# Mutating an antibody Fv against an acyl carrier protein

The target is an acyl carrier protein from Nocardiopsaceae: MAEPLKMEEMVEIISTCAGVDTDPVTAATHTFEELGVDSLAVMGMVTEIEHRTGRRLAEGADSSPGPTDLLDLVNGTITKEA

The starting binder is an antibody Fv: VH: EVQLQQSGPELVQPGASVKISCKTSGYISTSEVIHWVKQSHGKSLEWIGGIITSSSVTSYKQSFKDKATLTVDKSSSTAYMELNSLTSEDSAVYYCATSRWDYWGQGTLVTVSA VL: DILLTQSPAILSVSPGERVSFSCRASQSVGKLLHWFQQRINGSPRLLIEYTSRRASGIPSRFSGSGSGTDFTLTINSVESEDIADYYCQQKYKLPFTFGSGTKLEIK

In silico complex, binder last:
């Protein structure tokens, strides 16, 4: 029943957790390093995603290279559990 | 071995529209972006916009918002760019490219004749 | 929009020579600067990403350096296959922009 997380939502989470304002196309084309999002911010983003979805993400989610990698992991995890 | 195959050259009259296709083969991410780029003869490259293939979310350079429309057909792995109300200023080679800019289509020549 | 100024417009060198291409940004782009090669009648080809990281399959004779506003692409021993136009691109801020290009000619 969980809806897939969208890149627009990922952009919102990046803004709130990392203080980086971006857009969906830019986020989809960049790594977290390129966006200026550090590893602590990514850890906070994983926590926020787990809160929103009610699920635990796979080990290594906080090591995702970029927003697309994290989004694929989130939606793959949600899809498998459904 | 990602490949982007674009549709063939177009010769069109002013005021017409044209729709260019960009078919992706090989492995790509489900969150892949297809960028579109214009190159006028003897000039540099100009980013038109991009589309996320899984969701159809788009971003455009402001000057192209009323000129170009980006769409995607996920079932055929094909992205499209439609250019409307063509003028001689729209004559160019148009490219599609992947998110990380590492794969490009072969280009589509659009010629707008008087 | 971030303007990228490339200089010189044309470089003419002999095979085996070292050449450098300059790209200057109108404002800092950090390290979010790419370099592309475009041979005559060809599509752009990614050479260098993130200022200095060679793309897959790019020969070691290509290298990139710089940060902020001043960037350099270097070919340390030019080969005849390197005849092309070279472009820089910033991806720091929308809209993404490209430089005006530098044409490399081989004597």
């Amino acid at each position: 029943m969980a809806e897939p997380l969208k890149m627009e939502e990922m952009v919102e989470i990046i803004s709130t957790c990392a203080g980086v304002d971006t857009d969906p196309v830019t986020a989809a084309t960049h790594t977290f390093e390129e966006l200026g999002v550090d590893s602590l911010a990514v850890m906070g983003m994983v926590t926020e995603i787990e809160h929103r979805t009610g699920r635990r993400l796979a080990e290594g989610a906080d090591s995702s290279p970029g927003p697309t990698d994290l989004l694929d992991l989130v939606n793959g995890t949600i899809t498998k559990e459904a | 071995e990602v490949q982007l195959q674009q549709s063939g050259p177009e010769l069109v009259q002013p005021g017409a529209s044209v729709k260019i296709s960009c078919k992706t083969s090989g492995y790509i991410s489900t969150s892949e972006v297809i960028h579109w780029v214009k190159q006028s003869h003897g000039k540099s490259l100009e980013w038109i916009g991009g589309i996320i293939t899984s969701s159809s979310v788009t971003s455009y350079k402001q000057s192209f918002k009323d000129k170009a429309t980006l769409t995607v057909d996920k079932s055929s792995s094909t992205a499209y760019m439609e250019l409307n109300s063509l003028t001689s200023e729209d004559s160019a080679v148009y490219y599609c490219a992947t998110s990380r800019w590492d794969y490009w289509g072969q280009g589509t020549l659009v010629t707008v004749s008087a | 929009d971030i303007l990228l100024t490339q200089s010189p417009a044309i470089l003419s060198v002999s095979p085996g020579e070292r050449v450098s291409f300059s790209c200057r940004a109108s404002q800092s782009v950090g390290k979010l600067l790419h370099w592309f090669q475009q041979r005559i009648n060809g599509s752009p080809r990614l050479l260098i990403e993130y200022t200095s990281r060679r793309a897959s399959g790019i020969p070691s004779r290509f290298s990139g350096s710089g940060s902020g506003t001043d960037f350099t692409l270097t070919i340390n021993s030019v080969e005849s296959e390197d005849i092309a136009d070279y472009y820089c691109q910033q991806k720091y801020k929308l809209p993404f922009t490209f430089g005006s290009g530098t044409k490399l000619e081989i004597k």

The site spans target residues D23 to E34, flanked by K6 to E8 and a helix carrying T68, L71 and D72. Target residues have no prefix, while H: and L: mark the heavy and light chains, each numbered sequentially. Initially, the heavy chain covers the largely nonpolar M7, P24, V25, A28 and T29 and reaches D72, while the light chain faces H30, E33 and E34.

The structures and binding effects described here may be plausible, but all are predicted, not measured. Each variant is built on and compared with the reference, the best design so far.

## H:V33->I + L:K91->G

H:V33 rests against A28 and T29, while L:K91 hydrogen-bonds to T29 and H30 and forms a salt bridge with E34. The pair is computed to be strongly unfavorable and is dropped. No reliable pose emerges. Glycine may leave polar partners unsatisfied, or isoleucine may crowd the helix, but the effects cannot be separated.

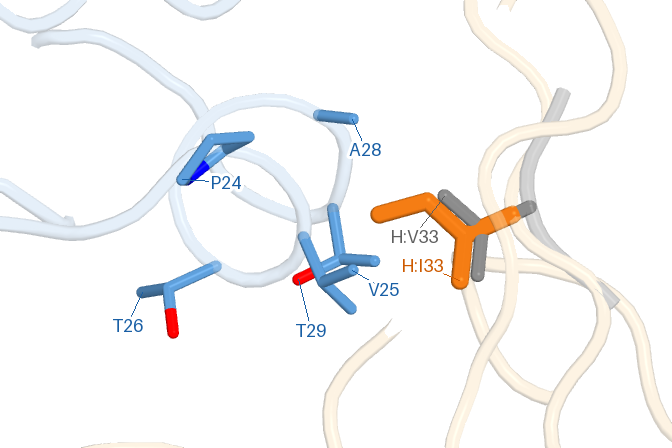
H:V33->I overlaid on the reference pose, with the old side chain gray, the new one orange and target residues, including A28 and T29, blue. Here and below, any dashes link polar atoms that lie close in one sampled model; a bond that most other predictions lack is treated as absent in the text.

## L:L94->Q

L:L94, in CDR-L3, only grazes D23 and T26. Glutamine here is computed to be favorable and enters the reference. It hydrogen-bonds to both residues, and H:V33 gains contact with V25. An amide probably suits this polar edge because it offers the carboxylate and threonine a partner that leucine cannot.

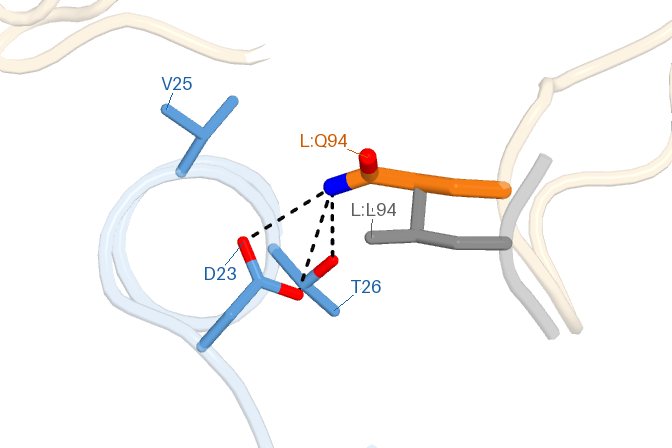
L:L94->Q beside target D23, V25 and T26.

## L:F96->Y

The ring of L:F96, also in CDR-L3, lies against H30. Adding a hydroxyl is computed to be unfavorable, so the reference stands. Tyrosine keeps the H30 contact but gains no hydrogen bond, and L:Q94 loses its bond to D23. In this setting, the hydroxyl seems to disturb a neighbor without compensation.

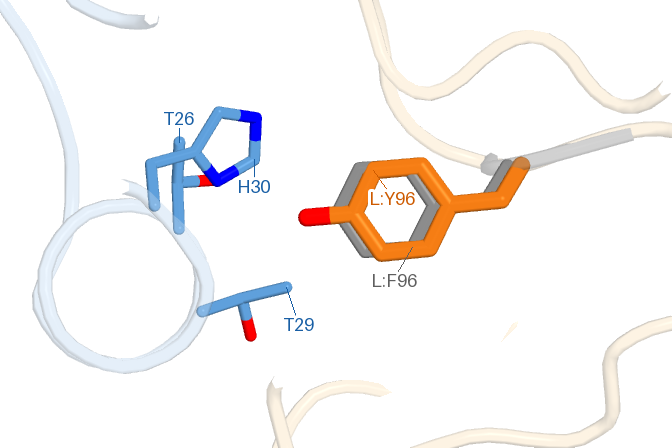
L:F96->Y with target T26, T29 and H30.

## L:L32->R + L:H34->Y + L:Q94->K

In CDR-L1, L:L32 contacts E34 and L:H34 just reaches it; L:Q94 bonds to D23 and T26. Together the mutations are computed to be unfavorable and are discarded.

L:R32 meets H30 and bonds to the E34 backbone, L:Y34 bonds to E34, and L:K94 forms a salt bridge with D23. However, the T26 bond disappears, as does the contact of H:I52 with A28. The new pairings may not repay these losses and the cost of desolvating charges.

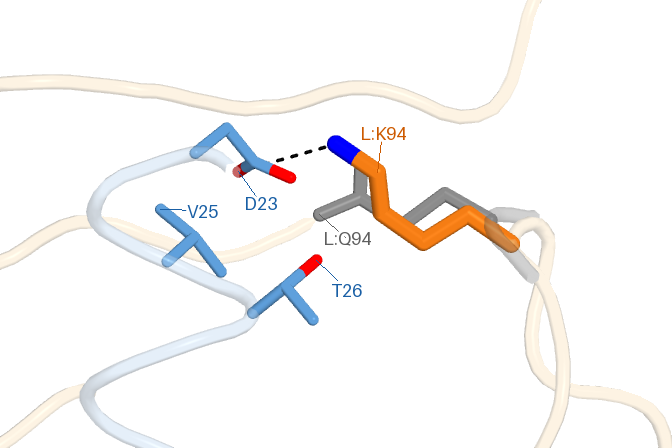
L:Q94->K near target D23, V25 and T26.

## H:G50->R + L:R53->H

H:G50 lies just within reach of V25, and L:R53 forms a salt bridge with E33. This variant is computed to be strongly unfavorable and is set aside. Its placement is uncertain. Arginine may not fit where glycine sat, and mostly neutral histidine is a poor substitute in a salt bridge.

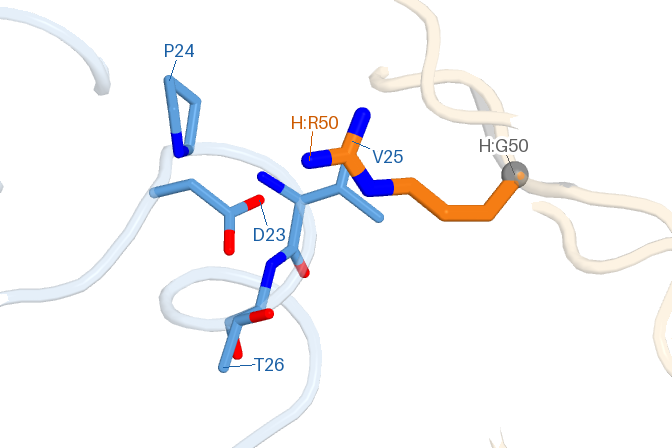
H:G50->R superimposed on the reference pose near target D23 to T26.

## H:S31->N + H:S55->E

H:S31 in CDR-H1 touches T68, whereas H:S55 in CDR-H2 has no stable partner. The combination is computed to be favorable, and both mutations carry forward. H:N31 keeps T68, adds L71 and hydrogen-bonds to D72. H:E55 lies along K6 and M7 and bonds to the M7 backbone. Both longer polar side chains appear to bridge gaps that serine cannot, though their shares of the gain are unknown.

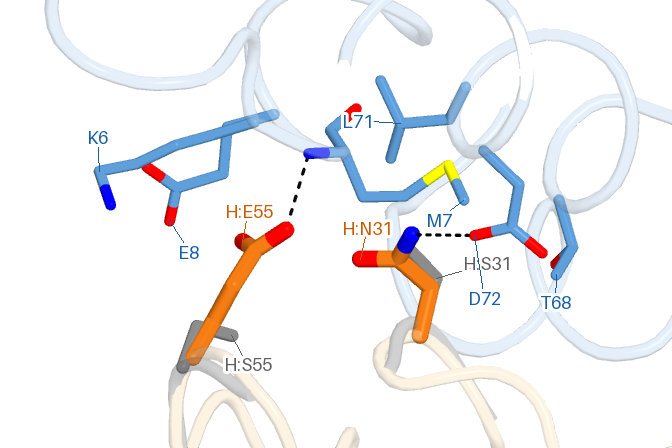
H:S31->N + H:S55->E with target K6, M7, T68, L71 and D72.

## H:N31->T + H:E55->I

These mutations replace the side chains bonded to D72 and the M7 backbone. The result is computed to be strongly unfavorable, leaving the reference unchanged. H:T31 retains only T68, and H:I55 merely brushes M7 and E8. Losing both hydrogen bonds is the likely cause: threonine has less reach, and isoleucine has no side-chain acceptor.

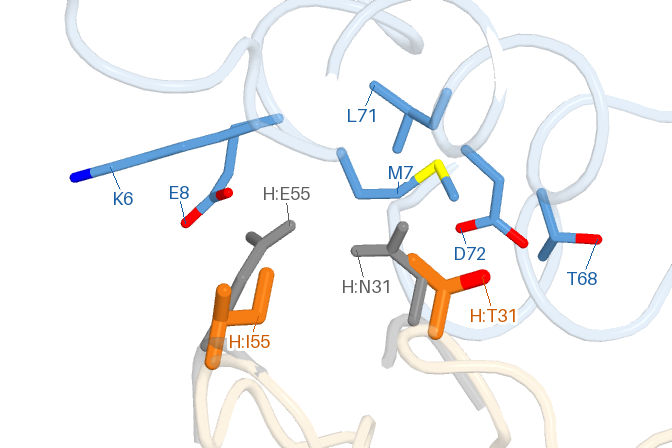
H:N31->T + H:E55->I with target M7, E8, T68 and D72.

## H:S99->W + H:R100->M

In CDR-H3, H:S99 skims A28 and T29, and H:R100 forms a salt bridge with D69. Replacing both is computed to be highly unfavorable, and neither mutation is kept. With no dependable model of the complex, crowding by tryptophan and loss of the positive charge remain only plausible explanations.

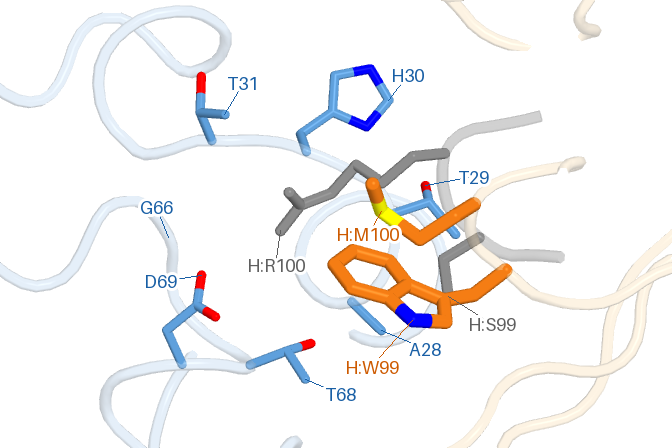
H:S99->W + H:R100->M near target A28, T29 and D69.

## H:V57->Y + H:S99->G

H:V57 in CDR-H2 sits against P24, while H:S99 makes glancing contact with A28 and T29. This pair is computed to be favorable and becomes the reference. H:Y57 spreads across E8, P24 and V25, H:G99 stays marginal, and L:F96 gains T29. A broad ring covering proline and valine is an appealing explanation, although glycine may contribute too.

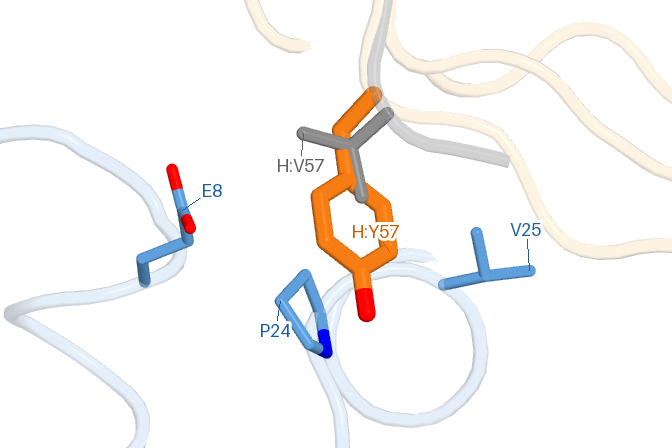
H:V57->Y against target E8, P24 and V25.

## H:Y27->A + H:I28->E

In CDR-H1, H:Y27 leans on T79, and H:I28 shares a backbone hydrogen bond with it. The variant is computed to be strongly unfavorable and is rejected. Neither new residue holds a target contact, and L:F96 loses T29. Since even a backbone bond disappears, the mutations may alter the loop's shape or position.

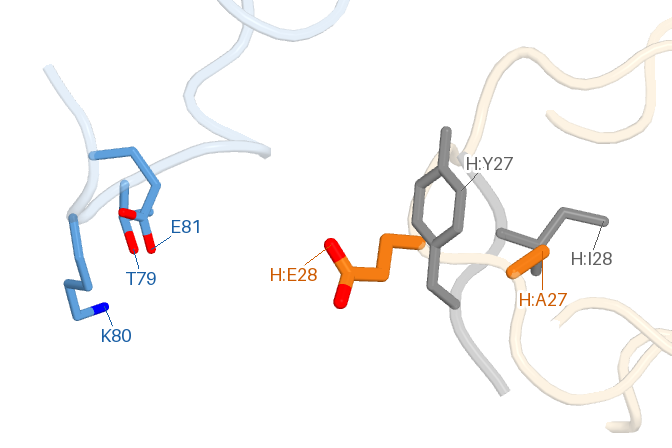
H:Y27->A + H:I28->E near target T79, K80 and E81.

## H:E32->Q + L:K91->T + L:F96->Y

H:E32 scarcely reaches T68. L:K91 engages T29, H30 and E34, and L:F96 lies against T29 and H30. The triple mutation is computed to be favorable, and all three changes join the reference.

The pose shifts. H:Q32 has no lasting contact, L:T91 hydrogen-bonds to H30, and L:Y96 bonds to the backbone and side chain of T26. H:R100 takes over the lysine's T29 backbone bond and E34 salt bridge, and H:V33 gains T29. In exchange, H:Y27 loses T79, H:S29 loses D72 and H:N31 loses L71.

L:F96->Y alone was computed to be unfavorable, so context seems to matter. Perhaps the smaller residue at L:91 permits a pose in which the hydroxyl finds a partner.

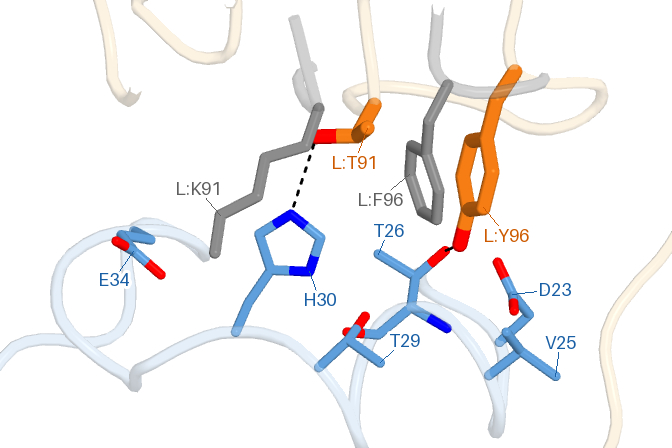
L:K91->T + L:F96->Y with target T26, T29, H30 and E34.

## H:Y57->L

H:Y57 covers E8, P24 and V25. Leucine in its place is computed to be unfavorable, so tyrosine stays. The E8 and P24 contacts survive, but V25 is lost. This isolated change suggests that the ring's reach matters more than hydrophobicity alone.

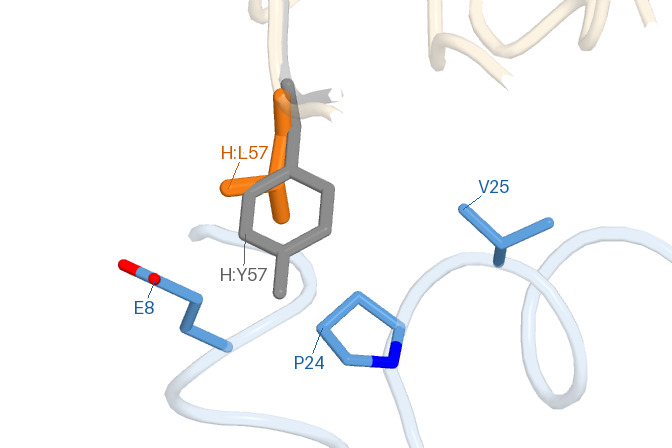
H:Y57->L beside target E8, P24 and V25.

## H:N31->F + H:Y57->L

H:N31 touches T68 and bonds to D72, while H:Y57 spans E8, P24 and V25. Changing both is computed to be unfavorable, and the reference holds. Leucine again misses V25, and H:F31 finds no steady partner. Phenylalanine cannot replace the amide's hydrogen bond, but its own cost is unclear because leucine already carries a predicted penalty.

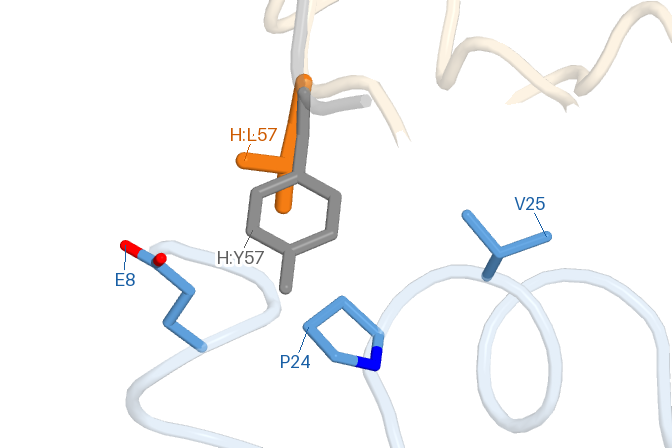
The H:Y57->L mutation of this pair, with target E8, P24 and V25.

## H:N31->S + L:L32->F

H:N31 engages T68 and D72, and L:L32 nestles against H30 and E34. This variant is computed to be strongly unfavorable and is not retained. H:S31 loses both partners, and L:F32 only skirts T26, H30 and E34. H30 trades its hydrogen bond with L:T91 for one with L:Y50, while H:R100 gains packing against T29. Serine may be too short, and the rigid ring may unsettle the fit around H30.

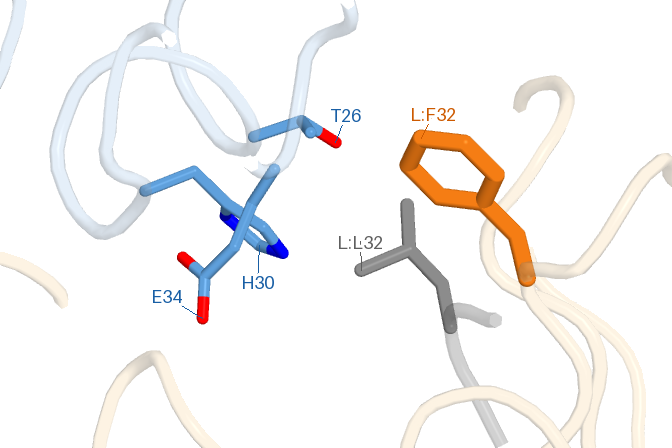
L:L32->F near target T26, H30 and E34.

## H:Y57->L + L:Y50->W

H:Y57 lies over E8, P24 and V25, and L:Y50 in CDR-L2 contacts E34. The two mutations are computed to be unfavorable and are dropped. L:W50 extends to E33, while H:L57 once more lacks V25. Whatever the larger indole adds, it apparently does not offset the loss of the heavy-chain tyrosine.

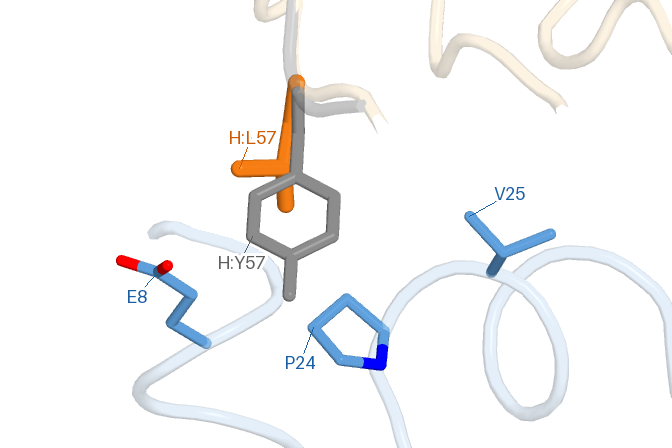
H:Y57->L in this variant, facing target E8, P24 and V25.

## H:I52->T + H:E55->R

H:I52 sits among M7, P24, V25 and A28, and H:E55 holds K6 and the M7 backbone. The effect is computed to be highly unfavorable, so both original residues remain. The complex cannot be placed with confidence. Threonine would cover the nonpolar patch less well, and arginine would remove an acceptor while bringing positive charge near K6; either could be responsible.

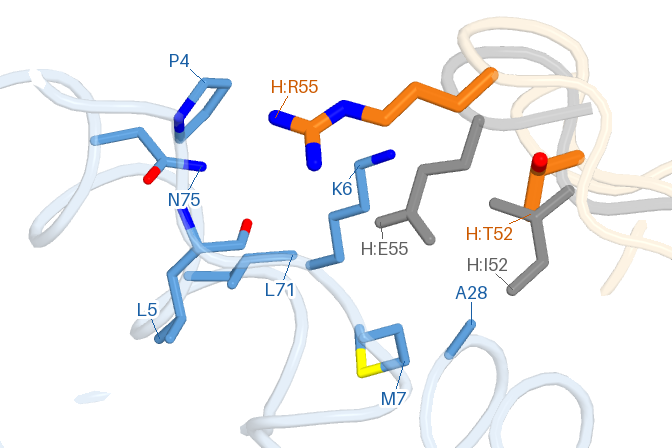
H:I52->T + H:E55->R overlaid on the reference pose near target K6, M7 and A28.

## L:L32->M + L:Y96->H

L:L32 contacts H30 and E34, and L:Y96 bonds to the backbone and side chain of T26. This pair is computed to be strongly unfavorable and is discarded. L:M32 only grazes T26 and H30, and L:H96 loses the backbone bond. H30 again switches from L:T91 to L:Y50. That switch also accompanies phenylalanine at L:32, suggesting that leucine's shape helps organize this corner, though the shorter histidine may share the blame.

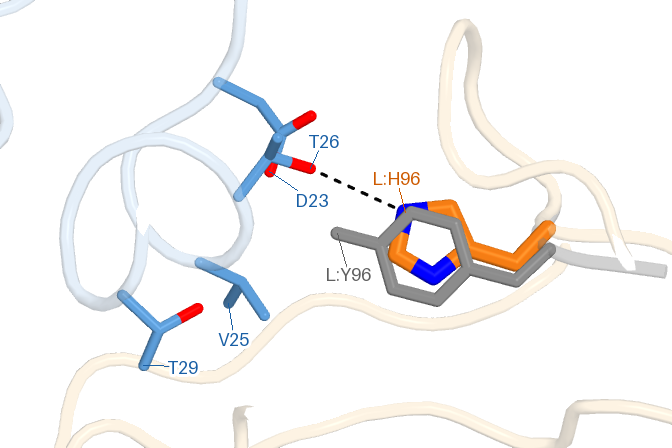
L:Y96->H with target D23, V25, T26 and T29.

## The final design and what the target wants

The best design carries H:S31->N + H:E32->Q + H:S55->E + H:V57->Y + H:S99->G + L:K91->T + L:L94->Q + L:F96->Y. It is computed to be much more favorable than the start, with a confidently predicted interface.

Its sequence is: VH: EVQLQQSGPELVQPGASVKISCKTSGYISTNQVIHWVKQSHGKSLEWIGGIITSESYTSYKQSFKDKATLTVDKSSSTAYMELNSLTSEDSAVYYCATGRWDYWGQGTLVTVSA VL: DILLTQSPAILSVSPGERVSFSCRASQSVGKLLHWFQQRINGSPRLLIEYTSRRASGIPSRFSGSGSGTDFTLTINSVESEDIADYYCQQTYKQPYTFGSGTKLEIK

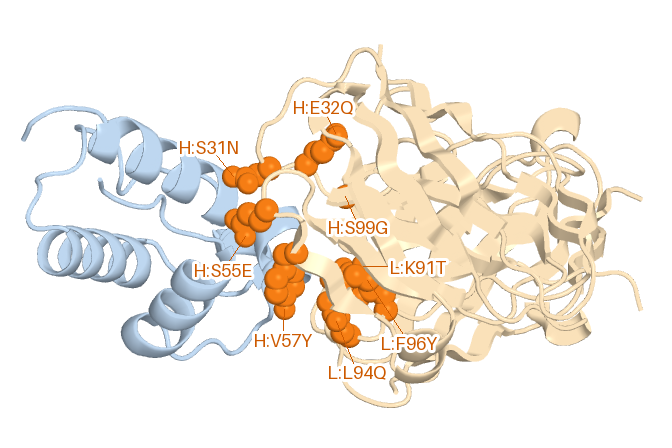
The final complex, with the target pale blue, the binder pale orange and side chains that differ from the start as orange spheres.

The predictions favor nonpolar cover over M7, P24, V25 and A28, supplied by isoleucine at H:52 and a broad aromatic ring at H:57, with H:S59 and H:V33 alongside. Around that patch, they favor polar side chains long enough to reach specific partners: H:N31 for D72, H:E55 for the M7 backbone and L:Q94 for D23.

Toward H30 and E34, the preferred arrangement has leucine at L:32 and a small hydrogen-bonding threonine at L:91, with H:R100 and L:R53 pairing with E34. Tyrosine at L:96 serves T26, but is favored only as part of the combination that shifts the pose.

The predictions argue against shortening H:Y57 or removing the hydrogen-bonding groups at H:31 and H:55. They also discourage bulk at H:50 or H:99, replacing H:Y27 and H:I28 together, and adding positive charge simply because the target is acidic. Apart from H:Y57, these cautions rest on combined mutations, so they are less certain for any single position.